# Side chain by side chain: a minibinder for a Bsp6I family endonuclease

An isoleucine stands out on one strand of our target, a greasy side chain in a site otherwise rich in acidic and polar groups. The target is a Bsp6I family type II restriction endonuclease from Methanobacteriaceae, and the sequence used here may be just one domain of it.

Target sequence: MIRETKELFINGQIYTAPVDILEKSDKENIIKMYNMWEELSENLSNYGCRRINFPEISELIFCAIFDCWRTNNTPISDHSSFDCYNPQNHARIQIKAASSKGELTSFGPKSVWDEIYFMDFYNEGNYDGTFKVYLLPNKDIYEYKMNKNETFEDQQKQGRRPRFSLRKLIKELNIKPIGIYNLNEDL

Starting minibinder, 94 residues: MSEYEKIMAEAMKEALKEFLEKIDEVKSFREAKKLVHRLYFKEYRKRVKELGLEYEEAAEYAQYYIDKLKPGEKYDREEVRKKAEKVLKELEKQ

In silico complex, binder last:
């Protein structure tokens, strides 16, 4: 993985900032990290312990598949709370991932994005490197009823952290994956 | 059957055929489940792409048949083999 200075086009402005760009050799390391996580989590589960939270590799996986740059460690992250940047369409990308049945996703009150993706690694508990990627509709997230009185957007405006199931939203709207991938085949 | 049920059934049949070819290398039921699941989605993705279709939910279908392979209290490769053969025969009759 190399860190390079690139021009980012955000809200009609140009920012010169360092970004992370994946190299071919990084793919093997990402697969190793996934396998270590899965093995440790399975062993814990066999003792009735909680599985380890999915590691911070979902952004790396996304960048490897879709040729994006990782920006979550970039100095401009103080201007925007996004995980990746797509140099082809200049989109600010938010990544959310789940590896468990009981998925609930939390959002910051200042989270902003142009495109948001959900990466589902659960597969009914068959952790074999398969995952689904969904492009989520922004409007339906902002208008999501958190309770009878408040939407997602209402809670953000109050400085709160909305929390709800993206998998449930996907099911309710019958959203199809944009792709189904496997780490050992598609990275 | 719906078009997707046909695709999922064909994917599971191909997965079980390949699983049965590789079963001598399988050391646990955990490994068996992961192998069948991976082979199933490999075939499912291929067939959906070839037909130009959108992806549909397919994991629950696979899990139903994977659960039928479960051995008794401990892993017994020959028990899993026989169950896989039975499931494959069942799918071939549809």

All structures and outcomes below come from a structural model, so read them as plausible predictions that no measurement has confirmed.

The binder meets the target with helix 2, the following loop and the beginning of helix 3. Along helix 2, R30 and K34 face the target's E38, H37 rests on the target loop around D128, and F41, Y44 and R45 gather at that isoleucine, target I180. Each round mutates the binder, starting from the running best, and is judged against it.

## Round 1: R30Y

R30Y is predicted to be helpful. The arginine on helix 2 forms a salt bridge with target E38 and leans against target E42. Tyrosine exchanges the bridge for a hydrogen bond to E38 and lies against both glutamates. Its broad ring may fit this helical surface well enough to outweigh the lost charge. This variant becomes the running best.

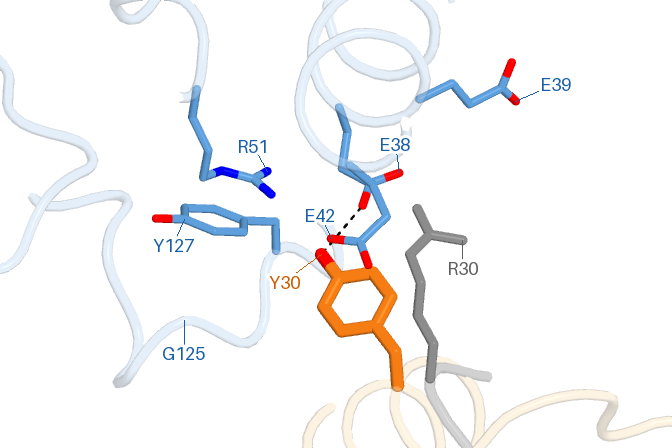
R30Y, with the old side chain in gray, the new one in orange, and target residues including E38 and E42 in blue. Each close-up shows one of several predicted models, with close polar atoms joined by dashes; only those that persist from model to model count as bonds in the text.

## Round 2: Q63L

The model predicts Q63L to be very harmful. Q63, on helix 3, rests against target E124 and hydrogen-bonds to target N126. With leucine, the binder cannot be placed reliably, so there are no new contacts to read. A purely hydrophobic side chain is probably a poor match for this polar loop. Glutamine stays.

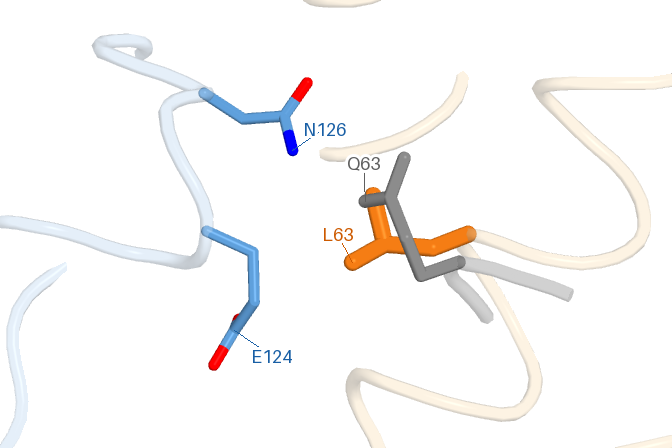
Q63L beside target E124 and N126.

## Round 3: Q63T

Q63T is also predicted to do considerable harm. Threonine is polar, but it only grazes target E124 and N126, both of which glutamine reaches. This suggests that length matters here as well as polarity, and the running best is unchanged.

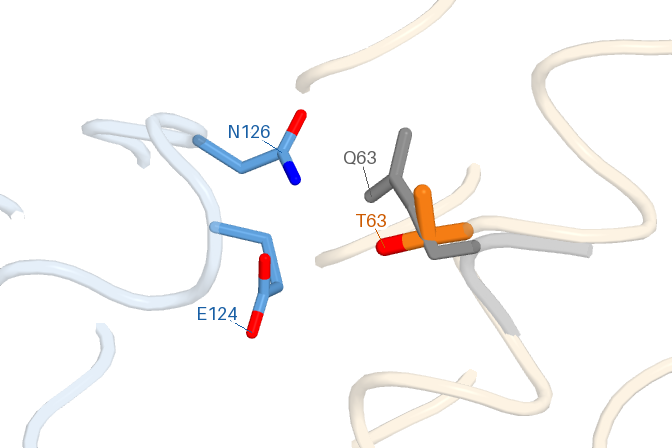
Q63T with target E124 and N126.

## Round 4: E57D

E57D, in the binder's loop, is predicted to help. In the running best, the glutamate makes only glancing contact with target K132. Aspartate settles against that lysine and forms a salt bridge. It carries the same charge on a shorter, less flexible side chain, which may hold the carboxylate in a better spot. D57 joins Y30 in the running best.

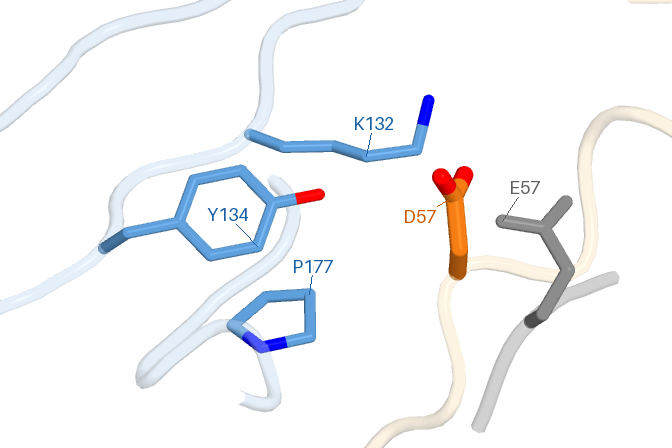
E57D near target K132, Y134 and P177.

## Round 5: H37T

H37T is predicted to be strongly harmful. From helix 2, the histidine nestles among target N123, N126, D128 and T130, with a hydrogen bond to D128. Threonine still touches N126 and D128 but loses the rest, hydrogen bond included, and seems too small for the space. The binder's E60 also ends up near the like-charged target E124. The mutation is dropped.

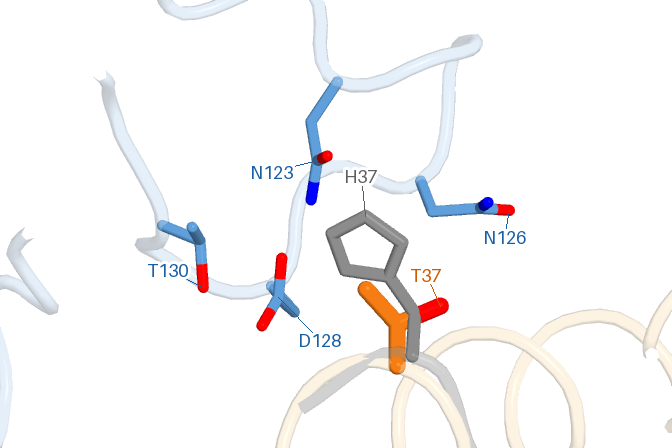
H37T among target N123, N126, D128 and T130.

## Round 6: H37L + Y55Q

Together, H37L + Y55Q are predicted to be very harmful. Leucine cannot make the histidine's hydrogen bond to target D128, while glutamine removes the ring that the binder's loop lays over target P177, G179 and I180. The model finds no convincing arrangement for the complex. Either mutation or both could be responsible, and neither is kept.

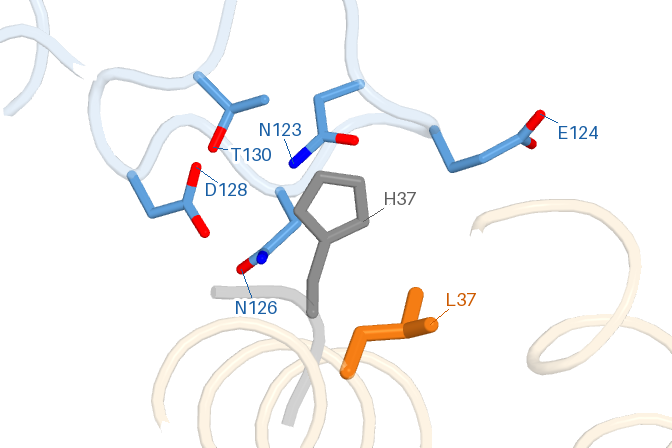
The H37L mutation with target N123, E124, N126, D128 and T130.

## Round 7: D57Q

For D57Q, the predicted effect is harmful. The neutral glutamine gives up the salt bridge to target K132 and instead touches and hydrogen-bonds to target Y134. Elsewhere, binder K34 loses contact with target Y127, and binder R38 loses a salt bridge to target E185. The new hydrogen bond apparently cannot make up for these losses, so D57 remains.

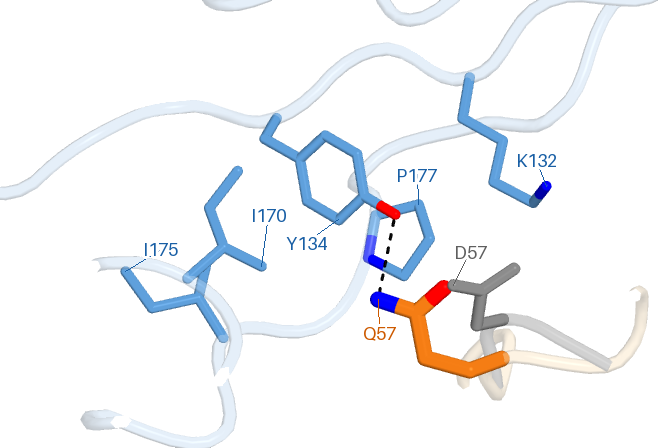
D57Q near target K132, Y134 and P177.

## Round 8: R45P + E56N

The pair R45P + E56N is predicted to be severely harmful. R45, on helix 2, hydrogen-bonds to the backbone of target I180, lies against I180 and Y181, and pairs with the target's acidic E185 and D186. Binder E56 forms a salt bridge with target K176.

The variant has no dependable docked structure. Proline offers none of arginine's polar contacts and tends to disrupt helices, while asparagine removes a charge from the loop, but this round cannot separate their effects. Both are discarded.

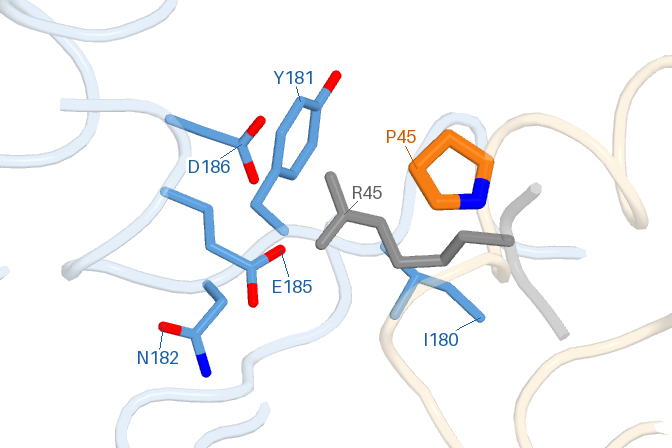
R45P laid onto the earlier design's pose, with target I180, Y181, E185 and D186.

## Round 9: Y30R + A59E

The pair Y30R + A59E is predicted to be helpful. Back at position 30, arginine replaces tyrosine's hydrogen bond with salt bridges to target E38 and E42. On helix 3, A59 hardly reaches target K132, whereas glutamate forms a salt bridge with it and rests against target N123 and E124.

Some contacts disappear: binder K34 leaves target Y127, binder R38 loses its bridge to target E185, and binder Q63 no longer hydrogen-bonds to target N126. Round 1 makes it tempting to credit E59, but A59E is not tested alone, so the gain belongs to the pair. Both enter the running best.

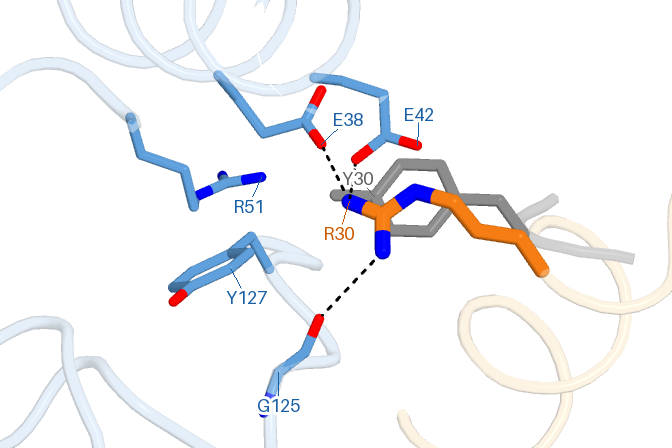
The Y30R mutation with target residues including E38 and E42.

## Round 10: H37F

H37F is predicted to do serious harm. Phenylalanine keeps a ring where histidine meets target N123, N126, D128 and T130, yet the binder's placement becomes uncertain. The likely trouble is that this ring is larger and has no nitrogen to hydrogen-bond with D128. Histidine is retained.

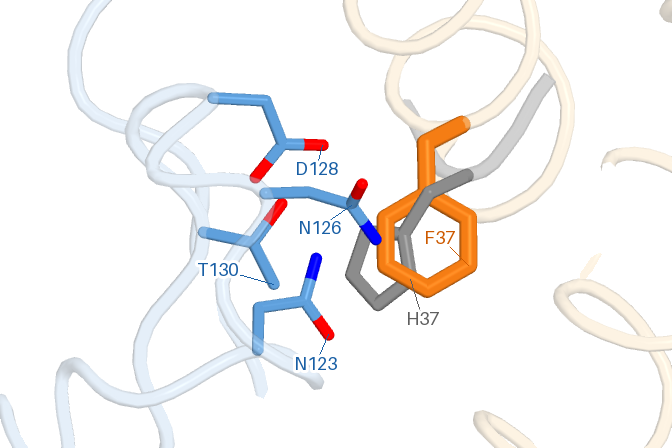
H37F among target N123, N126, D128 and T130.

## Round 11: R30G

R30G is predicted to be harmless, leaving the design about level. Glycine makes no lasting contact with the target, so the salt bridges to target E38 and E42 vanish, and binder K34 also comes away from target D128. Those bridges may contribute little, as is common for charge pairs that compete with water. With nothing gained, the running best keeps R30.

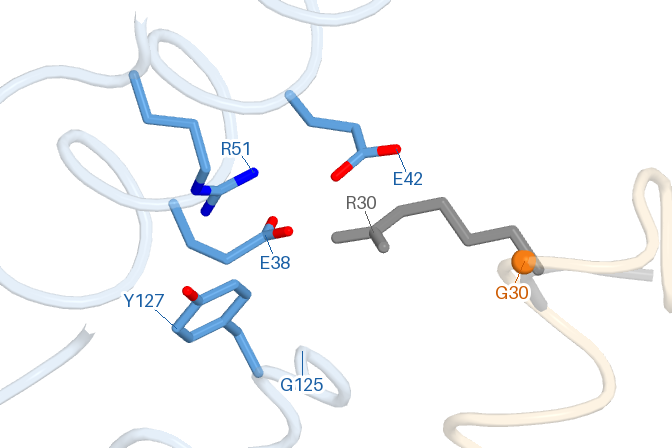
R30G with target residues including E38, E42 and Y127.

## Round 12: Q63R

Q63R comes out as harmful in the prediction. Glutamine now simply rests against target E124, and arginine keeps that contact while adding a salt bridge. That looks favorable, so the contacts do not explain the result. Q63 stays.

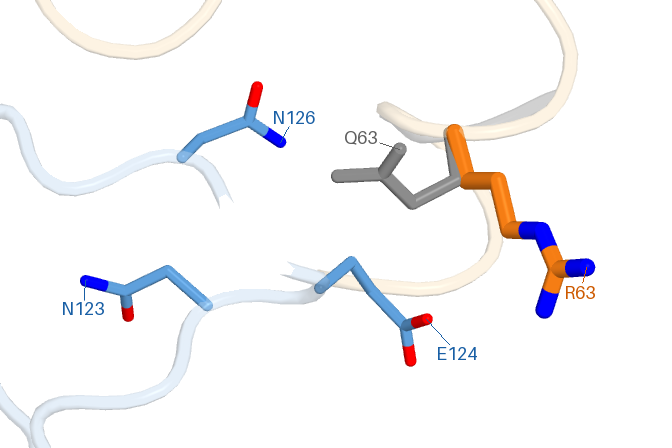
Q63R beside target N123, E124 and N126.

## Round 13: Y55I

The model predicts Y55I to be harmless, with no clear change either way. Isoleucine covers target G179 and I180 as tyrosine does, and also touches P177. Binder D57 gains a hydrogen bond to target Y134, while binder Y44 and E59 lose contact with target I180 and E124, respectively. A hydrophobic side chain seems sufficient at this loop position, even without a ring. The running best keeps Y55.

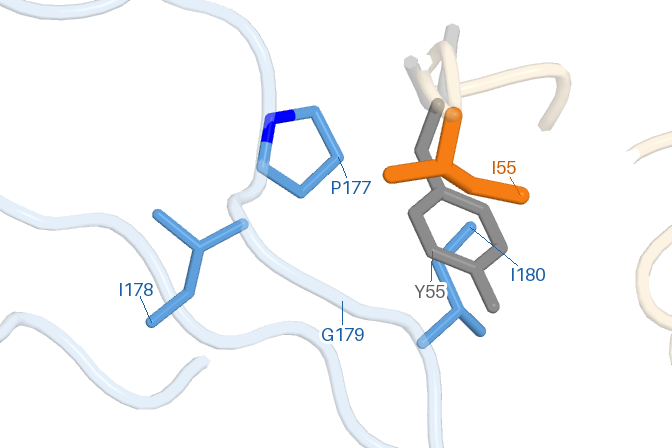
Y55I with target P177, I178, G179 and I180.

## Round 14: Y55E

Y55E is predicted to be very harmful. Once the tyrosine over target G179 and I180 becomes glutamate, the model no longer settles on a binding position. Given that isoleucine is tolerated, the probable cause is a charge placed against a nonpolar patch. The mutation is set aside.

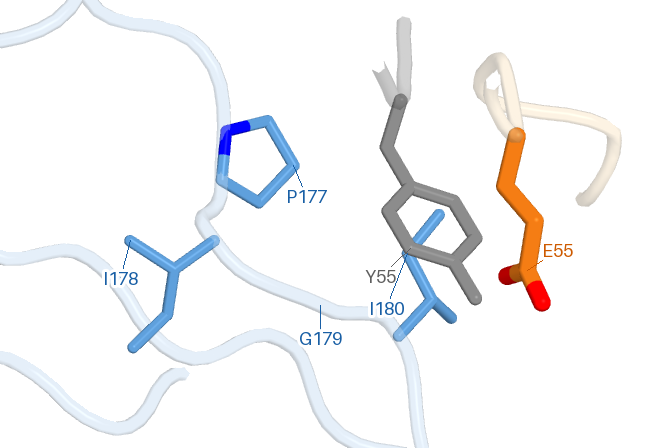
Y55E with target P177, I178, G179 and I180.

## Round 15: Q63D

Q63D is predicted to be harmful. Aspartate touches target E124 as glutamine does, but brings a negative charge close to it. Repulsion may contribute, although the positive arginine also fares worse, which hints at a preference for glutamine's size and neutral amide. The mutation is not carried forward.

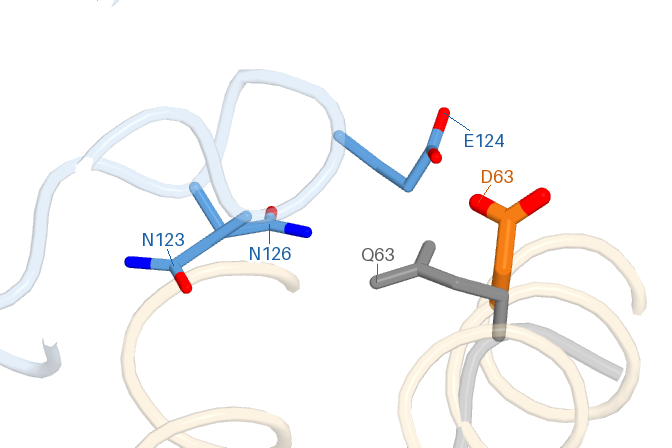
Q63D beside target N123, E124 and N126.

## Round 16: Y44I

The prediction for Y44I is strongly harmful. The tyrosine on helix 2 leans on target I180, and the isoleucine variant yields no trustworthy complex. A shorter, branched side chain may fail to reach the target or may unsettle the binder's own packing. The same swap is harmless at position 55, a reminder that each position has its own demands. Y44 stays.

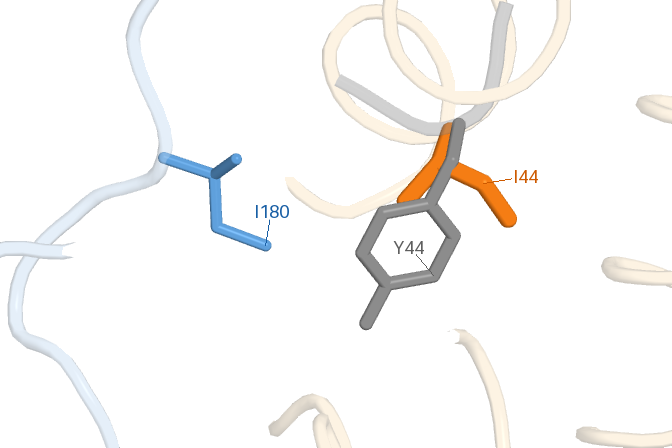
Y44I next to target I180.

## What this target wants from a binder

The best design overall comes from round 9 and is predicted to be far better than the start. Because position 30 returns to arginine, it differs from the starting design only by E57D + A59E.

Final sequence: MSEYEKIMAEAMKEALKEFLEKIDEVKSFREAKKLVHRLYFKEYRKRVKELGLEYEDAEEYAQYYIDKLKPGEKYDREEVRKKAEKVLKELEKQ

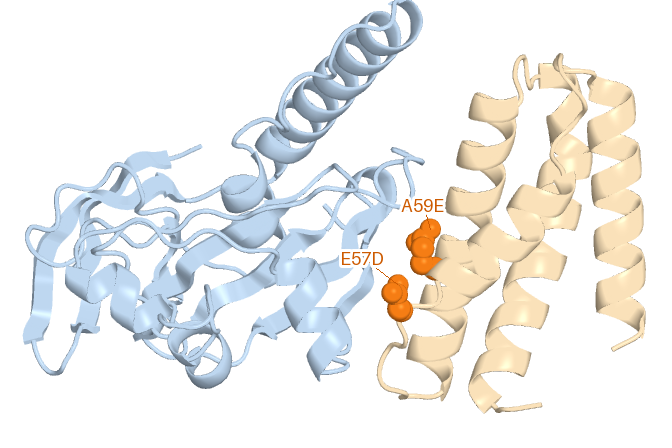
The whole final complex, with the target in pale blue, the binder in pale orange, and the side chains that differ from the start as orange spheres.

The predictions favor hydrophobic cover around target I180, supplied by binder F41, Y44 and Y55, although F41 is never varied. Position 44 prefers tyrosine to isoleucine, while position 55 accepts either but fares badly with glutamate. Nearby, binder R45 and E56 meet opposite charges on the target and look worth keeping, with the caveat that they are only changed together.

Against the target loop from N123 to T130, the model prefers polar side chains of a particular shape. Histidine at binder position 37 does much better than threonine or phenylalanine. Glutamine at 63 beats both charged replacements, and beats leucine and threonine by a wide margin.

Target K132 is best met with negative charge: a short aspartate at binder position 57, accompanied in the best design by glutamate at 59. Position 30 is more forgiving, with tyrosine helpful in one setting and glycine matching arginine in another. Above all, the predictions argue against replacing H37 or Q63, shrinking Y44 or putting an acid at 55, and against assuming that an extra salt bridge makes a better design.